Substitutions in a minibinder against a DUF2087 protein

The target was a DUF2087 domain-containing protein from Lactobacillus.

Target sequence: MAGKRKNRLLVLSYLATKFEPEKKYSEQDVNLILMGLIDNYVTRRRDLIEYNFLNRTDDGRLYWRSK

Starting minibinder sequence: MNENEDELEEKLLAALMELVDAIMNGEDNVEEKLEELLKLAAKLLGISLSEAINEFRNVIEKAKKEAGRELTKDDVIEALFEFVKEVMDLLDQ

All structures and outcomes described here are a model's predictions, plausible but never checked by measurement.

Round 1 put aspartate in place of Glu78, in the binder's fourth helix, and the variant scored far below the starting design. Glu78 had made no consistent contact with the target, yet with aspartate the complex could not be modelled reliably. The contacts did not explain this, although aspartate's weaker tendency to form helices may have mattered. The starting design remained the reference, the best design so far and the base for the next substitution.

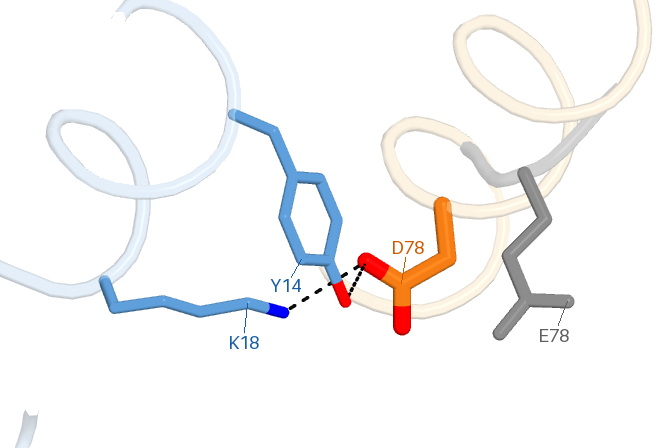
Aspartate in place of binder Glu78, with the old side chain in gray, the new one in orange, and target Tyr14 and Lys18 in blue. These views use one predicted model apiece and draw its polar contacts as dashes; some don't hold up in repeat predictions, and the text doesn't count them.

In round 2, valine in place of Leu16, in the binder's first helix, was predicted to bind better. Leucine had only grazed target Leu10, and the shorter valine made no lasting contact, but binder Phe81 gained packing against target Thr17. Trimming this peripheral side chain may have let the binder settle more closely elsewhere. Val16 was carried forward in the new reference.

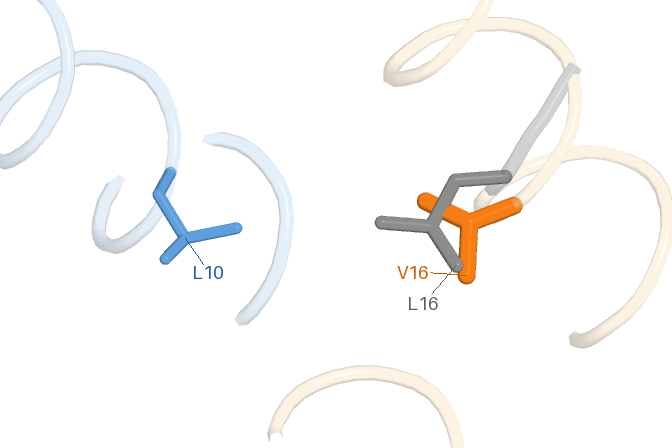
Valine in place of binder Leu16, shown with target Leu10.

Round 3 tried phenylalanine in place of Lys85, in the fourth helix, and it underperformed the reference in silico by a wide margin. Lysine had rested against target Leu10, as the hydrocarbon stretch of its side chain allows, whereas the variant had no dependable position on the target. A rigid ring was perhaps a poor fit where a slender, flexible chain had lain.

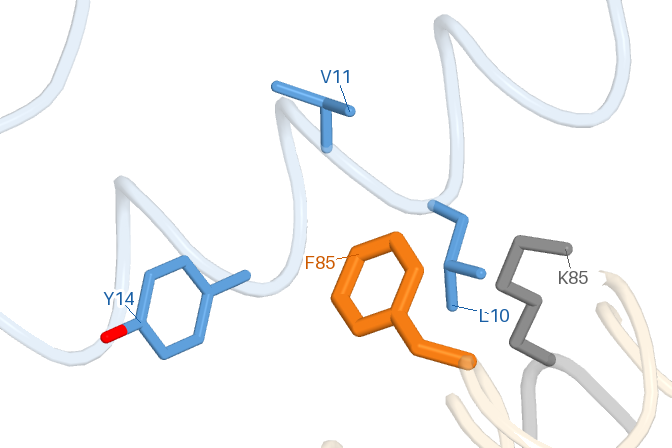
Phenylalanine in place of binder Lys85, shown with target Leu10, Val11 and Tyr14.

With tyrosine in place of Phe81, also in the fourth helix, the round 4 design scored below the reference. Both rings packed against target Leu10, Ser13, Tyr14 and Thr17, and tyrosine added hydrogen bonds to the side chain and backbone of Ser13. However, binder Met17 lost its contact with target Thr17, and binder Asp21 lost its contact with target Pro21. Accommodating the hydroxyl may have shifted the first helix, costing more than the hydrogen bonds returned. Phe81 stayed.

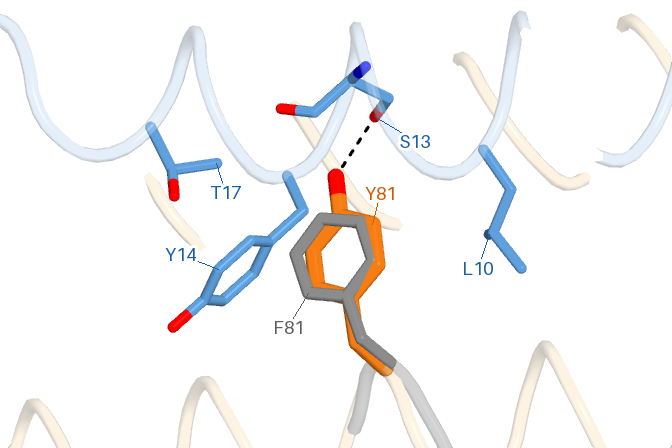
Tyrosine in place of binder Phe81, shown with target Leu10, Ser13, Tyr14 and Thr17.

Round 5 introduced serine in place of Val20, in the first helix, and outperformed the reference in silico. Serine lay against target Thr17 just as valine had. The gains came on the fourth helix, where binder Asp74 formed a salt bridge with target Lys18 and binder Ile77 met target Tyr14. A smaller, polar side chain plausibly suited the threonine and left room for the fourth helix to approach. Ser20 joined Val16 in the reference.

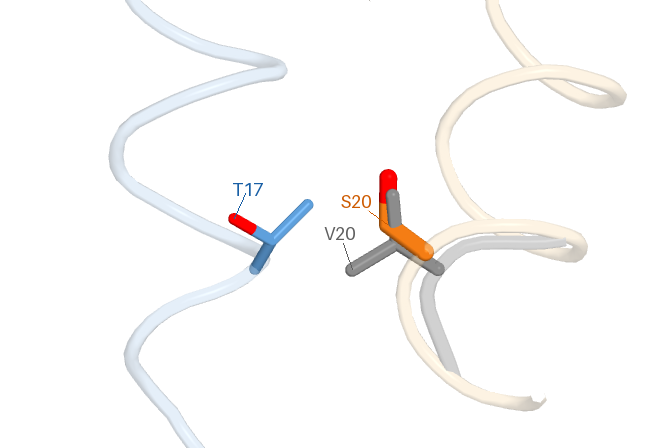
Serine in place of binder Val20, shown with target Thr17.

Round 6 put phenylalanine in place of Lys85 on this updated reference, and the variant was predicted to bind far worse. Where lysine had leaned on target Leu10, the ring again left the arrangement of the complex uncertain. Adding Ser20 had apparently done nothing to accommodate it, and lysine was retained.

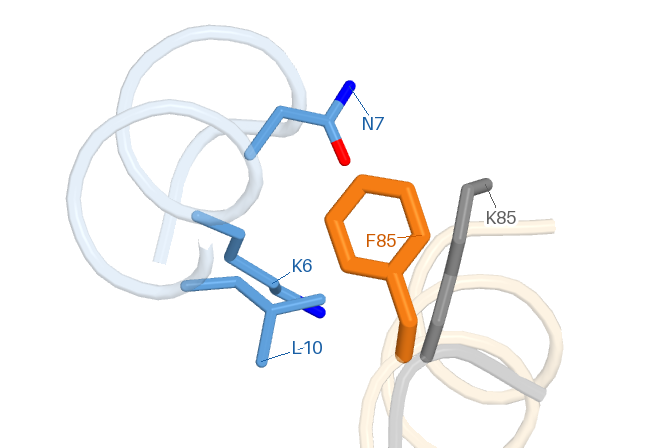
Phenylalanine in place of binder Lys85, overlaid on the earlier design's pose, with target Lys6, Asn7 and Leu10.

Valine in place of Glu9, in the first helix, scored above the reference in round 7. Glutamate had touched target Met1 and Lys6 and formed a salt bridge with the latter, while valine kept only the packing against Lys6. Binder Glu5 took up a salt bridge with that lysine, and binder Met88 reached target Leu10, although binder Ile77 lost target Tyr14. One reading is that the work was now divided, with valine covering the lysine's hydrocarbon stem and Glu5 pairing with its charged tip. Val9 was carried forward.

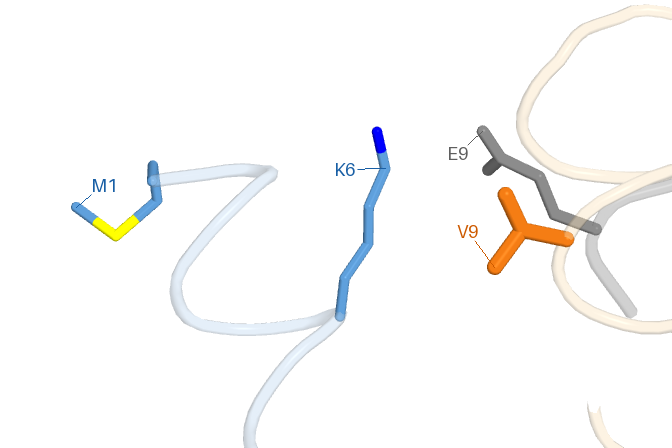
Valine in place of binder Glu9, shown with target Met1 and Lys6.

In round 8, asparagine in place of Val84, in the fourth helix, greatly underperformed the reference in silico. Valine had packed against target Leu10, and with asparagine no trustworthy bound structure emerged. A leucine side chain offers an amide no hydrogen-bond partner, so this spot probably needed to stay nonpolar. Val84 was kept.

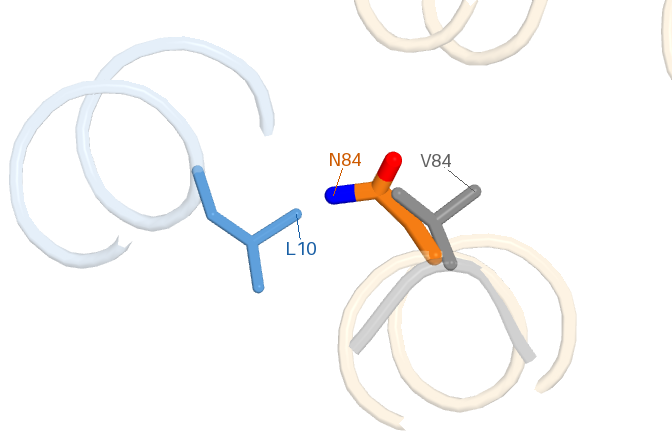
Asparagine in place of binder Val84, overlaid on the earlier design's pose, with target Leu10.

Round 9 returned to phenylalanine in place of Lys85, now alongside Val9, and scored far below the reference. This time the ring was modelled against target Leu10, the same partner lysine had, so the contacts alone did not account for the drop. Across all three backgrounds, the ring's bulk or the loss of lysine's charge could have been responsible. The reference was unchanged.

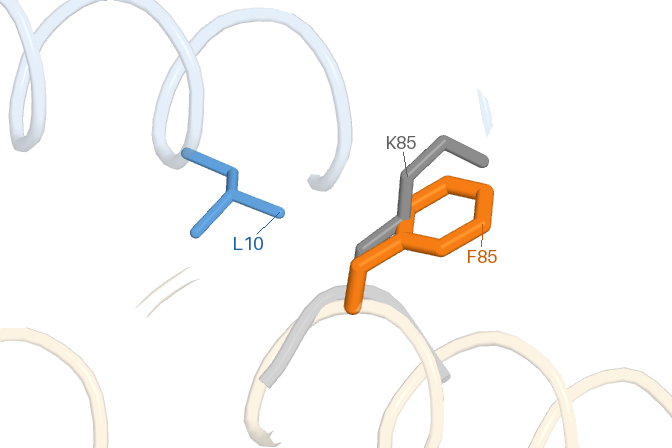
Phenylalanine in place of binder Lys85, shown with target Leu10.

Round 10, with valine in place of Met88 in the fourth helix, scored about level with the reference. Methionine had spanned target Lys6 and Leu10, whereas the shorter valine reached only Lys6. The salt bridge between binder Asp74 and target Lys18 also disappeared. Neither lost contact seemed essential in this setting, but the substitution brought no gain and Met88 remained.

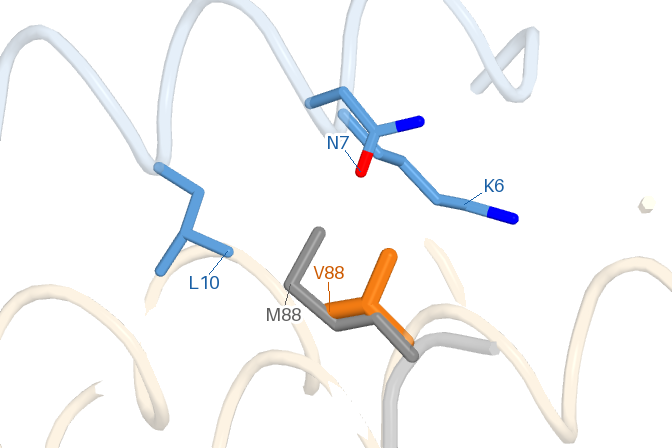
Valine in place of binder Met88, shown with target Lys6, Asn7 and Leu10.

In round 11, methionine in place of Phe81 was predicted to bind much worse. Phenylalanine had stretched from the fourth helix across target Leu10, Ser13, Tyr14 and Thr17, but methionine held on to Tyr14 alone. Although hydrophobic, its narrow, flexible chain apparently could not cover the surface that a flat ring did, and it was not adopted.

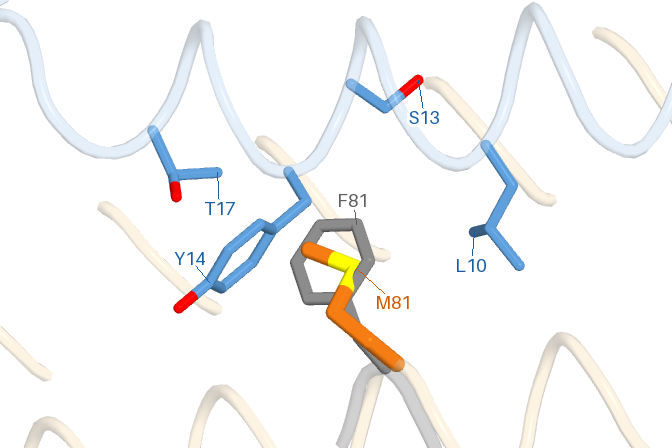
Methionine in place of binder Phe81, shown with target Leu10, Ser13, Tyr14 and Thr17.

Arginine in place of Lys65, in the binder's third helix, performed much like the reference in silico in round 12. Neither residue engaged the target consistently. Exchanging one positive side chain for another away from the interface would be expected to matter little, and Lys65 stayed.

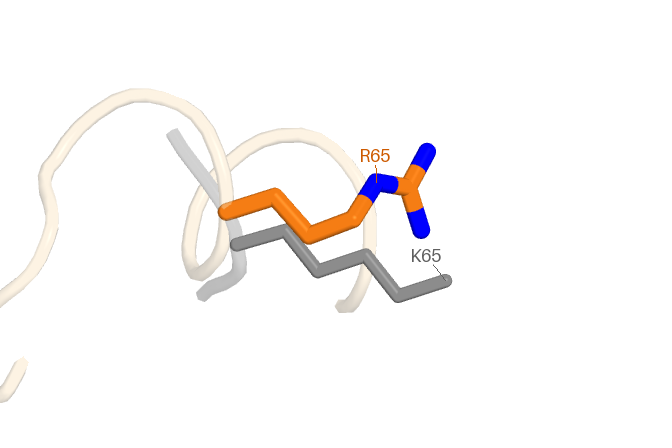
Arginine in place of binder Lys65, with no target residue near enough to be drawn.

Round 13 put glutamine in place of Met17, in the first helix, and the design scored far below the reference. Methionine had nestled among target Ser13, Thr17, Phe53 and Lys67, but the glutamine variant could not be placed on the target with any certainty. The two side chains are similar in length, which suggested that methionine's nonpolar character was what suited this patch. Met17 was retained.

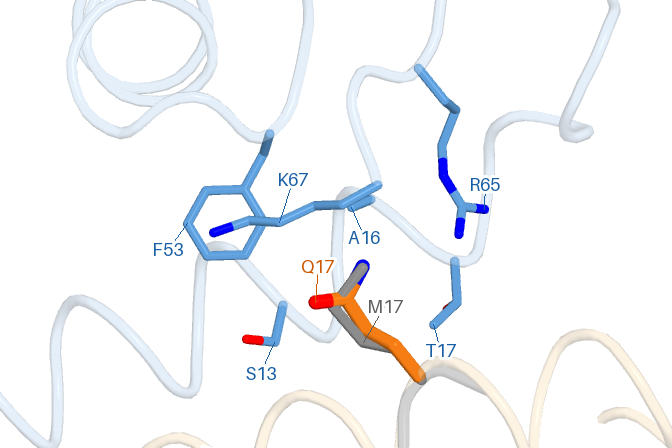
Glutamine in place of binder Met17, overlaid on the earlier design's pose, with target Ser13, Ala16, Thr17, Phe53, Arg65 and Lys67.

In round 14, aspartate in place of Glu10, in the first helix, was predicted to bind about as well as the reference. Glutamate had no regular partner on the target, while aspartate formed a salt bridge with target Arg5. Charge pairs at a protein's surface often yield little because water competes for both partners, which may have been the case here. The reference kept Glu10.

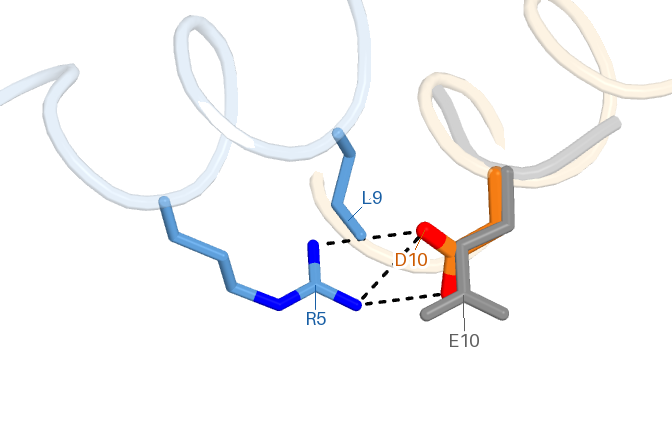
Aspartate in place of binder Glu10, shown with target Arg5 and Leu9.

Round 15 tried lysine in place of Glu78, in the fourth helix, and scored roughly even with the reference. By this stage Glu78 packed against target Tyr14 and hydrogen-bonded to it, whereas lysine merely brushed the ring. Binder Glu10 gained contact with target Met1, and binder Ile77 with target Tyr14, possibly in compensation. Set beside round 1, this suggested that a long, helix-friendly side chain mattered more than a negative charge, although the backgrounds differed. Glu78 remained.

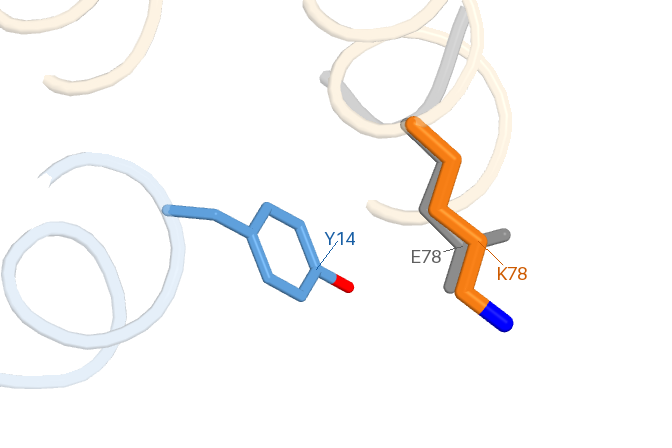
Lysine in place of binder Glu78, shown with target Tyr14.

With leucine in place of Phe81, the round 16 design heavily underperformed the reference in silico. The ring's packing across target Leu10, Ser13, Tyr14 and Thr17 gave way to a complex too uncertain to interpret. Together with the methionine and tyrosine variants, this implied that the site preferred a flat aromatic ring without a hydroxyl. Phe81 was kept.

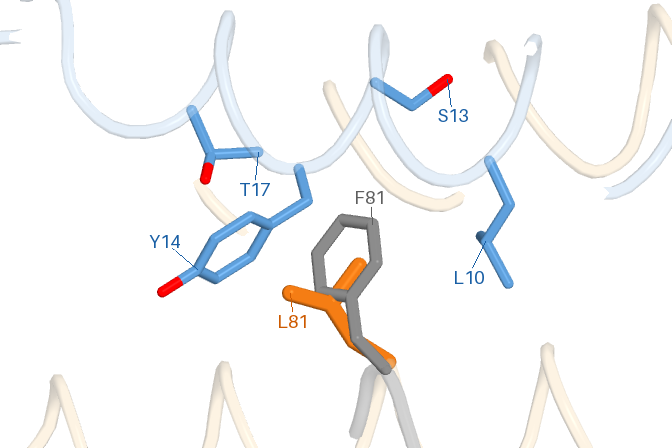
Leucine in place of binder Phe81, shown with target Leu10, Ser13, Tyr14 and Thr17.

The best design overall was the reference established in round 7, with valine in place of Glu9, valine in place of Leu16 and serine in place of Val20. It was predicted to bind far better than the starting design, and its interface was modelled with confidence.

Final sequence: MNENEDELVEKLLAAVMELSDAIMNGEDNVEEKLEELLKLAAKLLGISLSEAINEFRNVIEKAKKEAGRELTKDDVIEALFEFVKEVMDLLDQ

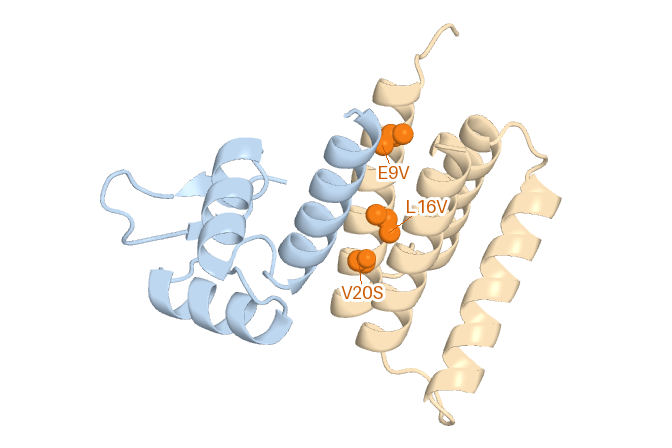
The whole final complex, with the target in pale blue, the binder in pale orange and the side chains that differ from the start as orange spheres.

For this target, the predictions favored a largely nonpolar face built from the binder's first and fourth helices. Binder position 81 called for phenylalanine, lying across target Leu10, Ser13, Tyr14 and Thr17, and position 17 for a long nonpolar chain such as methionine, reaching target Phe53. Around target Leu10, the predictions preferred binder Val84 to a polar amide and the flexible Lys85 to an aromatic ring. Binder Leu13, which was never varied, and Met88, which tolerated valine, completed that packing.

Toward the edges, the predictions favored smaller side chains on the binder's first helix: valine at positions 9 and 16 and serine at 20. Acidic binder residues met the target's positive charges, with Glu5 and Asp92 pairing with target Lys6, Asp21 with target Arg65, and Asp74 with target Lys18, though none of these acids was substituted and an extra salt bridge did not ensure a gain. The changes to avoid, by these predictions, were polar amides at binder positions 17 and 84, phenylalanine at 85, aspartate at 78, and tyrosine, methionine or leucine in place of Phe81.